A phenylalanine on a helix of the target, a CARD domain-containing protein from Biomphalaria, meets both chains of this antibody Fv, with an acidic stretch close by. All structures and effects described here are predictions, and none rests on a binding measurement.

Target: MSGDTKTVEMDKKPKDVMKVSSHSLLECFNLEKRKSLLLQMINSINDCEIEDLIDKLFEKKVIEFHQMFTIKDGIIKKNVSDLIQGIKSESDTLLKALIEVLNEIENGQIVEEILDKNK

Starting design: VH: QVQLVQSGAEVKKPGSSVKVSCKASGYHILAYNLHWVRQAPGQGLEWMGVILPRVGITDYNQRFKGRVTITADESTSTAYMELSSLRSEDTAVYYCARDSLSGGFLRYWGQGTLVTVSS VL: DIVMTQTPLSLSVTPGQPASISCRSSRSLLHDYGDSLLHWYLQKPGQSPQLLIYKASERDIGVPDRFSGSGSGTDFTLKISRVEAEDVGVYYCSQTLELPLTFGQGTKLEIK

This is the structural model for those sequences.
């Protein structure tokens, strides 16, 4: 019933290492492959998570106020997919913000799962 | 039936703070954004800020320079607006209003809360 | 910030006659999906604002059909085909394209 040293070693995986690794792997792909992977990630997250994603994109100022409520009106995953398909440049701040926010969801588990499926 | 019911009128001294409540019923408070708008006597409408309550993101009119804090409490279905460092020109009726996902317009308004700032 | 300019600021109308209020924005309010994000509110004496028209031309539920909105981009009009005593108050246009939300200065409608 007393505590021991075994507890100290159970939580050694730092979240930051996993996020950096996933982010770096995504940056190795060309724009069209990155967009394809993002679309897969969007389709695998739940409704609450995708609504939170939209709010966080607005907080990061990569979408405007009117885009935020327009995306939420109707079929949200379709509207987010259209937003992703509209990205024309690897330097688009929306692309970077999408990767960052998706890495925050479930501690990057969605990003890891999609990257694993596409190796 | 959507309803927004605000706290009662207040009289405040310059330099103090006021916290106005807005109790939402007829919908889930996390489902829509809530705005605060004020109206000085004989004047027009002035937007103060918004809360995106799912993630607690706020955006404020820069005219208030950090004097405004908007919060929401899901457990009581109540939003709050706190205005600090009150001045006589802050004498106004303060409204909460719920937006719409279809265009961001303010469809439902509280009854208003008169805040009078006098020495 | 988007500046909203209403004309006239005051309007006195004989009951049964039409009324027209203009609203101009400093930037186009047309968003990516084709709607103009311009809305009209009426504030009756002693009351909260109430929505009349949203997205330039859509009447809110319960608003009489004598109210109509038109316009696109930067120039918008609210019309009342036959003014009634209950229409007295201050009319505001507003935009939701970007934050901060902004309102016109208001148009006070009175009965002659």
């Amino acid at each position: 019933m007393s505590g021991d040293t075994k507890t100290v070693e159970m939580d050694k995986k730092p979240k930051d290492v996993m996020k950096v690794s996933s982010h770096s792997l995504l940056e190795c792909f060309n724009l069209e492959k990155r967009k394809s992977l993002l679309l897969q990630m969007i389709n695998s997250i739940n409704d609450c998570e995708i609504e939170d994603l939209i709010d966080k994109l607005f907080e990061k100022k990569v979408i405007e106020f009117h885009q935020m409520f327009t995306i939420k009106d109707g079929i949200i995953k379709k509207n987010v997919s259209d937003l992703i398909q509209g990205i024309k440049s690897e330097s688009d701040t929306l692309l970077k913000a999408l990767i960052e926010v998706l890495n925050e969801i479930e501690n990057g588990q969605i990003v890891e799962e999609i990257l694993d499926k596409n190796k | 039936q959507v309803q927004l019911v605000q706290s009662g009128a207040e009289v405040k001294k310059p330099g103090s703070s006021v916290k106005v409540s807005c109790k939402a019923s007829g919908y889930h408070i996390l489902a829509y954004n809530l705005h605060w708008v004020r109206q000085a006597p004989g004047q027009g409408l002035e937007w103060m800020g918004v809360i995106l309550p799912r993630v607690g993101i706020t955006d404020y009119n820069q005219r208030f320079k950090g004097r405004v804090t908007i919060t929401a409490d899901e457990s009581t279905s109540t939003a709050y607006m706190e205005l600090s460092s009150l001045r006589s020109e802050d004498t106004a009726v303060y409204y909460c209003a719920r937006d719409s996902l279809s265009g961001g317009f303010l469809r439902y308004w509280g009854q208003g809360t008169l805040v009078t700032v006098s020495s | 910030d988007i500046v909203m300019t209403q004309t006239p600021l005051s309007l006195s109308v004989t009951p049964g006659q039409p009324a027209s209020i203009s609203c101009r924005s400093s930037r186009s309010l047309l968003h990516d999906y084709g709607d103009s994000l311009l809305h009209w509110y009426l504030q009756k004496p002693g009351q909260s604002p109430q929505l009349l028209i949203y997205k330039a031309s859509e009447r809110d539920i319960g608003v009489p059909d004598r109210f109509s909105g038109s316009g696109s981009g930067t120039d918008f009009t609210l019309k009342i085909s036959r003014v009634e005593a209950e229409d007295v108050g201050v009319y505001y246009c507003s935009q939701t394209l970007e934050l901060p939300l902004t309102f016109g200065q208001g148009t006070k409608l009175e009965i002659k």

Numbering runs sequentially along each chain. Binder residues are marked VH or VL, and unmarked residues are the target's. The phenylalanine, F65, initially lies against VH H35, VL L99 and VL L101, while CDR-H2 covers the acidic E51, D52, D55 and E59. Each candidate is built from and compared with the incumbent, the best design so far.

## Candidate 1

VH N33M + VL D32H + VL L99M is predicted to weaken binding greatly. VL L99 rested against F58 and F65, VH N33 grazed F65 and M68, and VL D32 had no stable contact. The variant cannot be placed reliably, so no single replacement can be blamed.

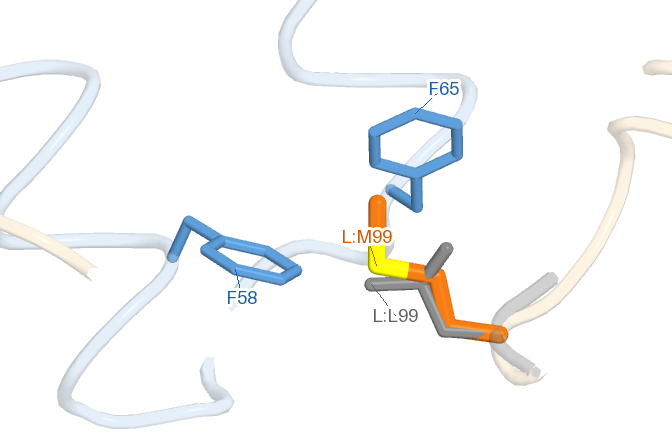
VL L99M is overlaid on the earlier pose near F58 and F65, with the old side chain gray, the new one orange and target residues blue. Throughout, dashed lines are the polar contacts of just the one model drawn; the description keeps to bonds found in a majority of the models.

## Candidate 2

Variant VH S102V + VH G104P + VL L99I is modelled as a poorer binder. In CDR-H3, the valine loses a faint contact with D73, while the proline reaches F65, H66 and F69, where glycine only brushed F69. VL I99 still meets F58 and F65. Despite gains elsewhere, VH L101 leaves K72 and VL L101 leaves F65, which may contribute to the decline.

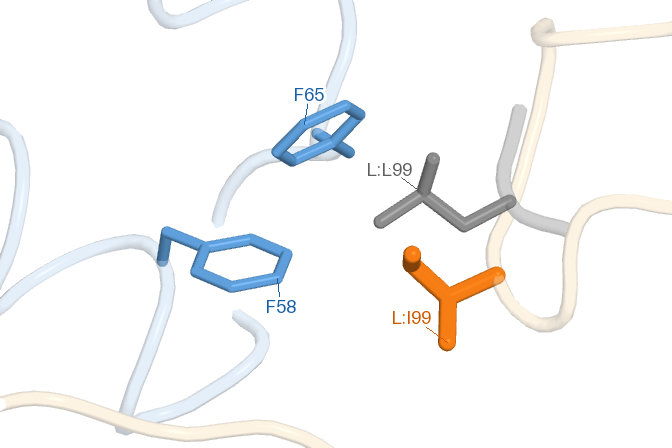
VL L99I is shown with target F58 and F65.

## Candidate 3

The binder bearing VL L99I alone is expected to hold the target about as well as the incumbent, which stays. Isoleucine keeps F65 but loses F58, and VH L101 again leaves K72. This tolerance suggests that candidate 2's decline involved its CDR-H3 replacements.

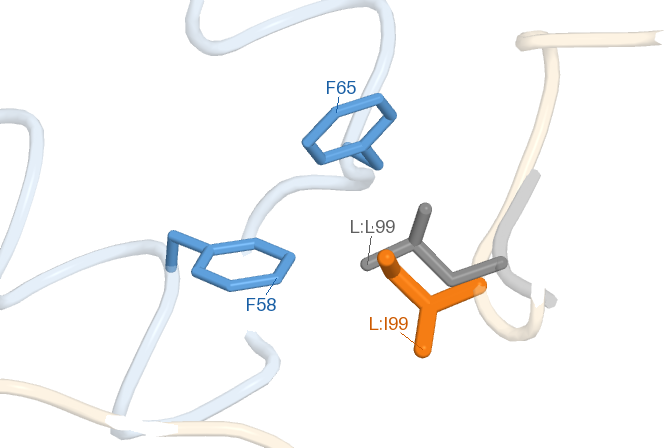
The lone replacement VL L99I appears beside target F58 and F65.

## Candidate 4

VH L52D + VH I57R + VH S100M sharply lowers predicted binding. VH L52 lay against D55, F58 and M68, VH I57 against D55 and E59, and VH S100 skimmed F69. No dependable pose emerges, but putting an aspartate beside D55 plausibly trades hydrophobic packing for charge repulsion.

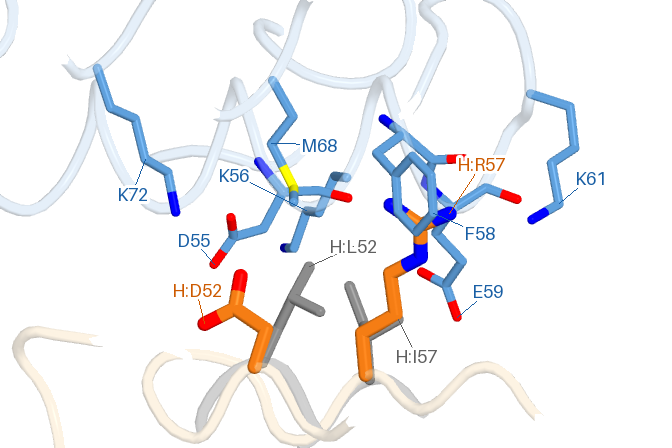
VH L52D + VH I57R is overlaid on the earlier pose among target residues including D55, F58, E59 and M68.

## Candidate 5

Variant VL L101F is computed to be a weaker binder. The CDR-L3 leucine touched F65, and with phenylalanine the binder's placement becomes uncertain. The larger ring may fit poorly in these surroundings.

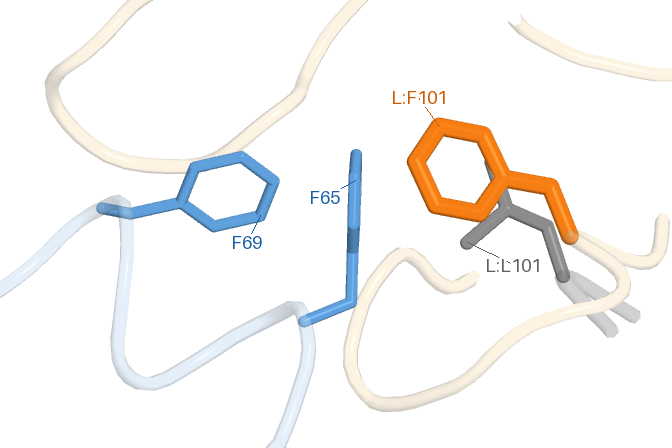
VL L101F is drawn with target F65 and F69.

## Candidate 6

With VH R54L + VL H31E + VL L97F, the binder is expected to stick far less well than the incumbent. VH R54 touched C48 and formed salt bridges with E51 and D52, while both VL residues flanked H66. Leucine cannot form those bridges, a likely cost, although the new pose is unresolved and the replacements are not separated.

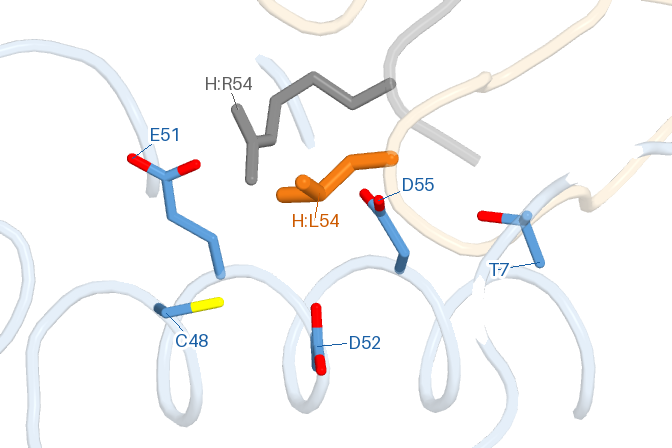
VH R54L is shown near target C48, E51, D52 and D55.

## Candidate 7

VH L101K + VH G104P + VL D32E strengthens predicted binding, and all three carry forward. The lysine gives up leucine's contact with K72 and only brushes F69, while the glutamate just reaches Q67. The proline again meets F65, H66 and F69, offering a nonpolar ring and perhaps stiffening the loop. VH V50 now touches F65, and VH I57 and VH D59 touch F58, though VL L101 leaves F65. Candidate 2 had the same proline, so the accompanying replacements appear to matter.

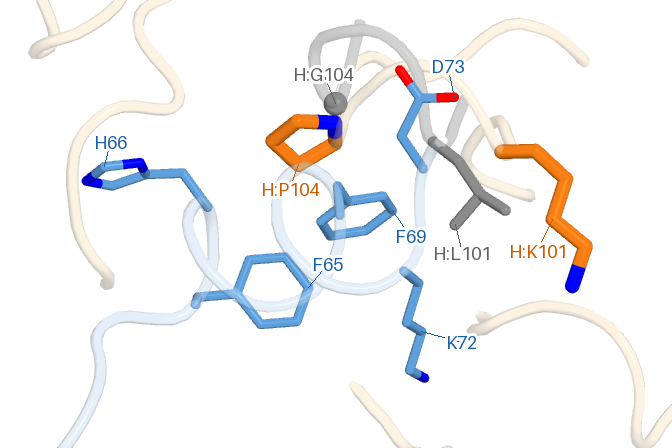
VH G104P + VH L101K appears with target F65, H66, F69, K72 and D73.

## Candidate 8

Variant VH L52T is modelled as a severely compromised binder. Leucine fitted against D55, F58 and M68, whereas the shorter, more polar threonine loses F58 and scarcely reaches the other two. This isolated replacement suggests that the position needs leucine's hydrophobic reach.

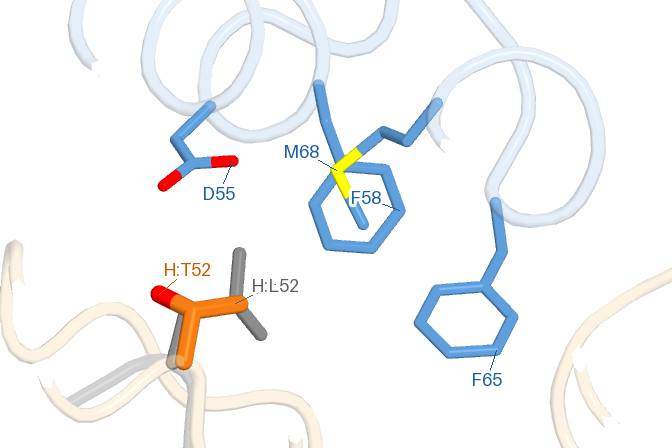
VH L52T is drawn among target D55, F58, F65 and M68.

## Candidate 9

The binder bearing VH G103A + VL T96R + VL L97R is predicted to hold on much more weakly than the incumbent. VH G103 skimmed F69, VL T96 skimmed H66, and VL L97 sat against H66. Two long, positive side chains may crowd that histidine, but no trustworthy pose confirms this.

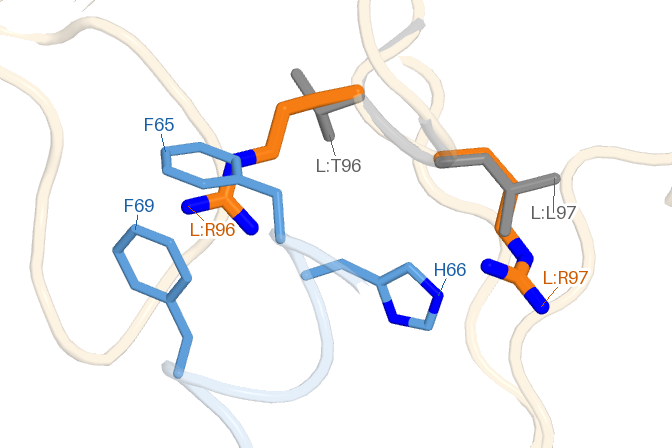
VL T96R + VL L97R is overlaid on the earlier pose beside target F65, H66 and F69.

## Candidate 10

The CDR-L1 replacement VL H31D improves computed binding and joins the incumbent. The histidine lay against H66, which the smaller aspartate hardly touches, so contacts do not explain the gain. A negative charge near H66 might help. Candidate 6 also put an acid here, but its other replacements obscure the comparison.

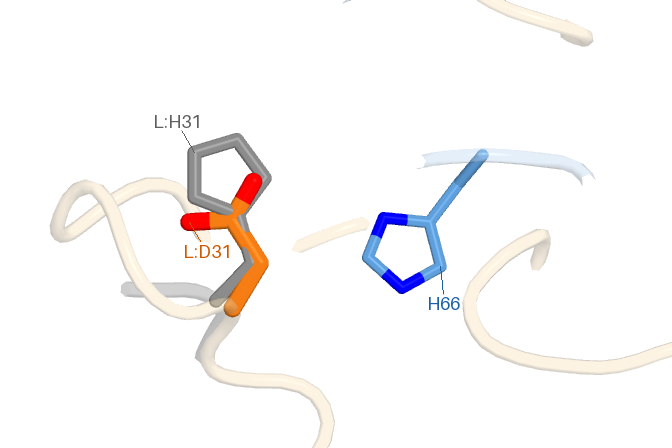
VL H31D is shown next to target H66.

## Candidate 11

Variant VH L52I + VH S100N + VH P104I is predicted to be a far poorer binder. VH I52 keeps F58 and M68 but exchanges D55 for F65, while the other two positions keep their partners. Nearby, VH R54 gains a salt bridge to D55, VH V55 leaves D52 and VH I57 leaves K56. A shifted CDR-H2 or the loss of proline's rigidity could be responsible.

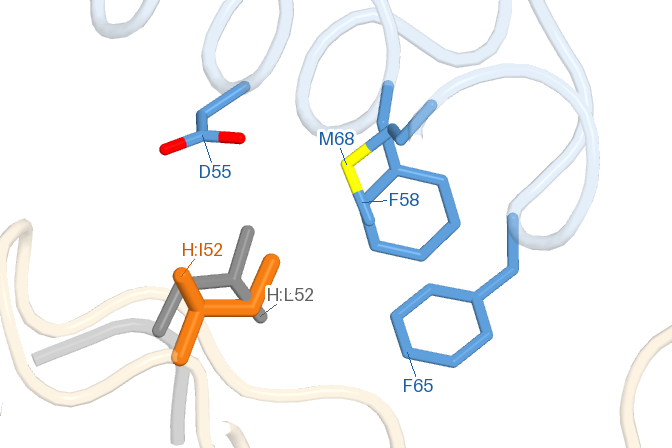
VH L52I appears with target D55, F58, F65 and M68.

## Candidate 12

With VH L34I + VH V55T + VH K101L, the binder is expected to stick much less well than the incumbent. VH position 34 still has no stable contact, and VH position 101 still grazes F69. The threonine keeps valine's contacts with D52 and D55 and adds a hydrogen bond to D55. These contacts do not explain the drop, though removing lysine's positive charge could matter at an acidic site.

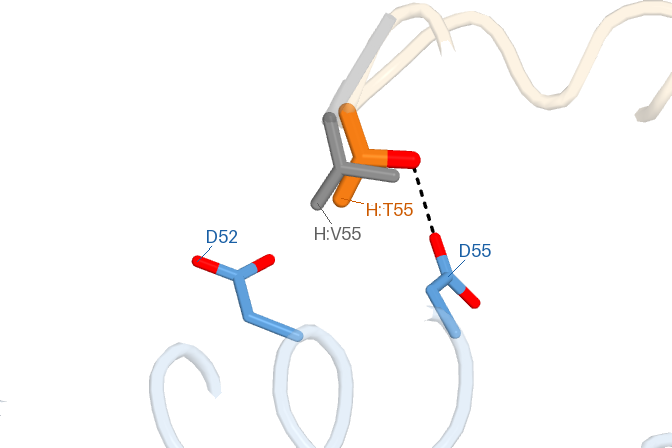
VH V55T is drawn beside target D52 and D55.

## Candidate 13

VH V55T + VH G56S + VL L101F strengthens modelled binding, and the set enters the incumbent. The threonine hydroxyl again bonds to D55, while VH S56, like the glycine before it, has no lasting contact. VL F101 reaches F65, which the leucine no longer touched, and VH N33 also closes on F65.

VL L101F alone lowered predicted binding in candidate 5, so the intervening changes may have made room for its ring. VH V55T likewise appears in both a loss and a gain, and credit belongs to the combination.

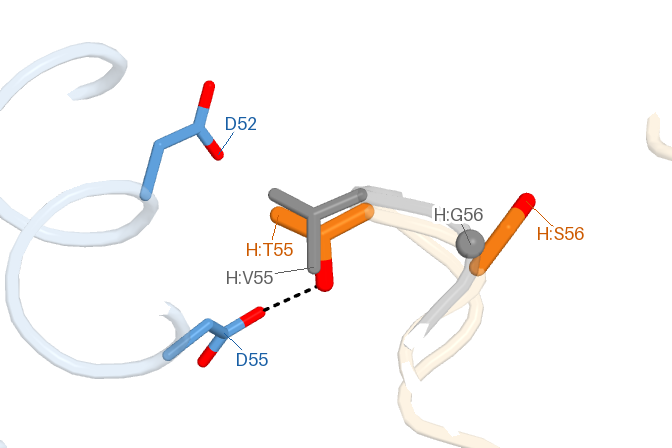
VH V55T + VH G56S is shown with target D52 and D55.

## Candidate 14

Variant VH S100N is predicted to bind about as well as the incumbent and is not kept. Both small polar side chains only brush F69. Elsewhere, VH R54 loses its packing against C48 without evident cost.

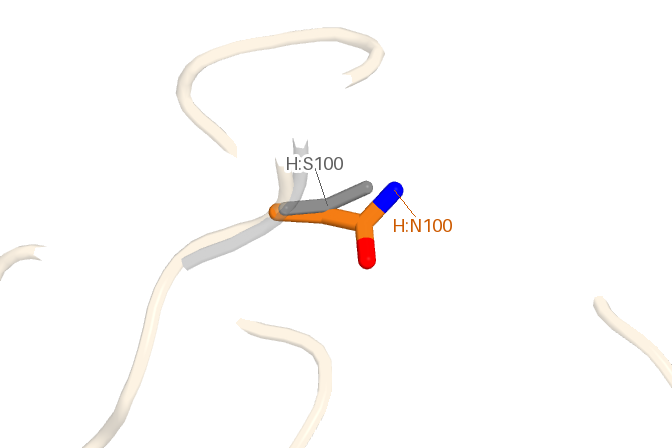
VH S100N is shown with no target residue close enough to draw.

## What the target favors

The best design overall is candidate 13: VH: QVQLVQSGAEVKKPGSSVKVSCKASGYHILAYNLHWVRQAPGQGLEWMGVILPRTSITDYNQRFKGRVTITADESTSTAYMELSSLRSEDTAVYYCARDSKSGPFLRYWGQGTLVTVSS VL: DIVMTQTPLSLSVTPGQPASISCRSSRSLLDEYGDSLLHWYLQKPGQSPQLLIYKASERDIGVPDRFSGSGSGTDFTLKISRVEAEDVGVYYCSQTLELPFTFGQGTKLEIK

It carries VH V55T + G56S + L101K + G104P and VL H31D + D32E + L101F. Its interface is confidently modelled, and its predicted binding is far better than that of the starting design.

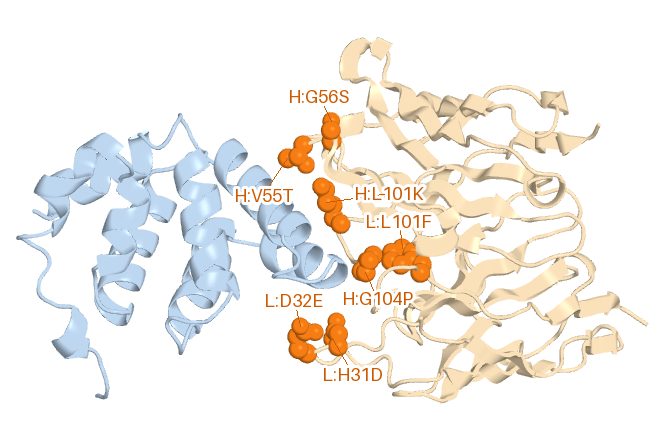
The final complex shows the target in pale blue and the binder in pale orange, with side chains that differ from the start as orange spheres.

The predictions favor a largely hydrophobic enclosure for F65, formed by VH V50, VH P104, VL L99 and VL F101 together with VH N33 and VH H35. Next to it, they favor leucine at VH 52 against F58 and M68, with VH I57 also covering F58.

Along the acidic helix, the favored design offers positive charge and hydrogen-bond donors: VH R54 pairs with E51 and D52, and VH T55 bonds to D55. VH D59 supplies the opposite charge for K61. Around H66, the favored arrangement combines VL L37 and VL L97 with a small acid at VL 31 and with VL E32, which hydrogen-bonds to H66 and Q67.

The predictions argue most directly against a short, polar side chain at VH 52. Less certainly, because the evidence comes from combined replacements, they discourage removing VH R54, VH K101 or VH P104, or placing arginines beside H66.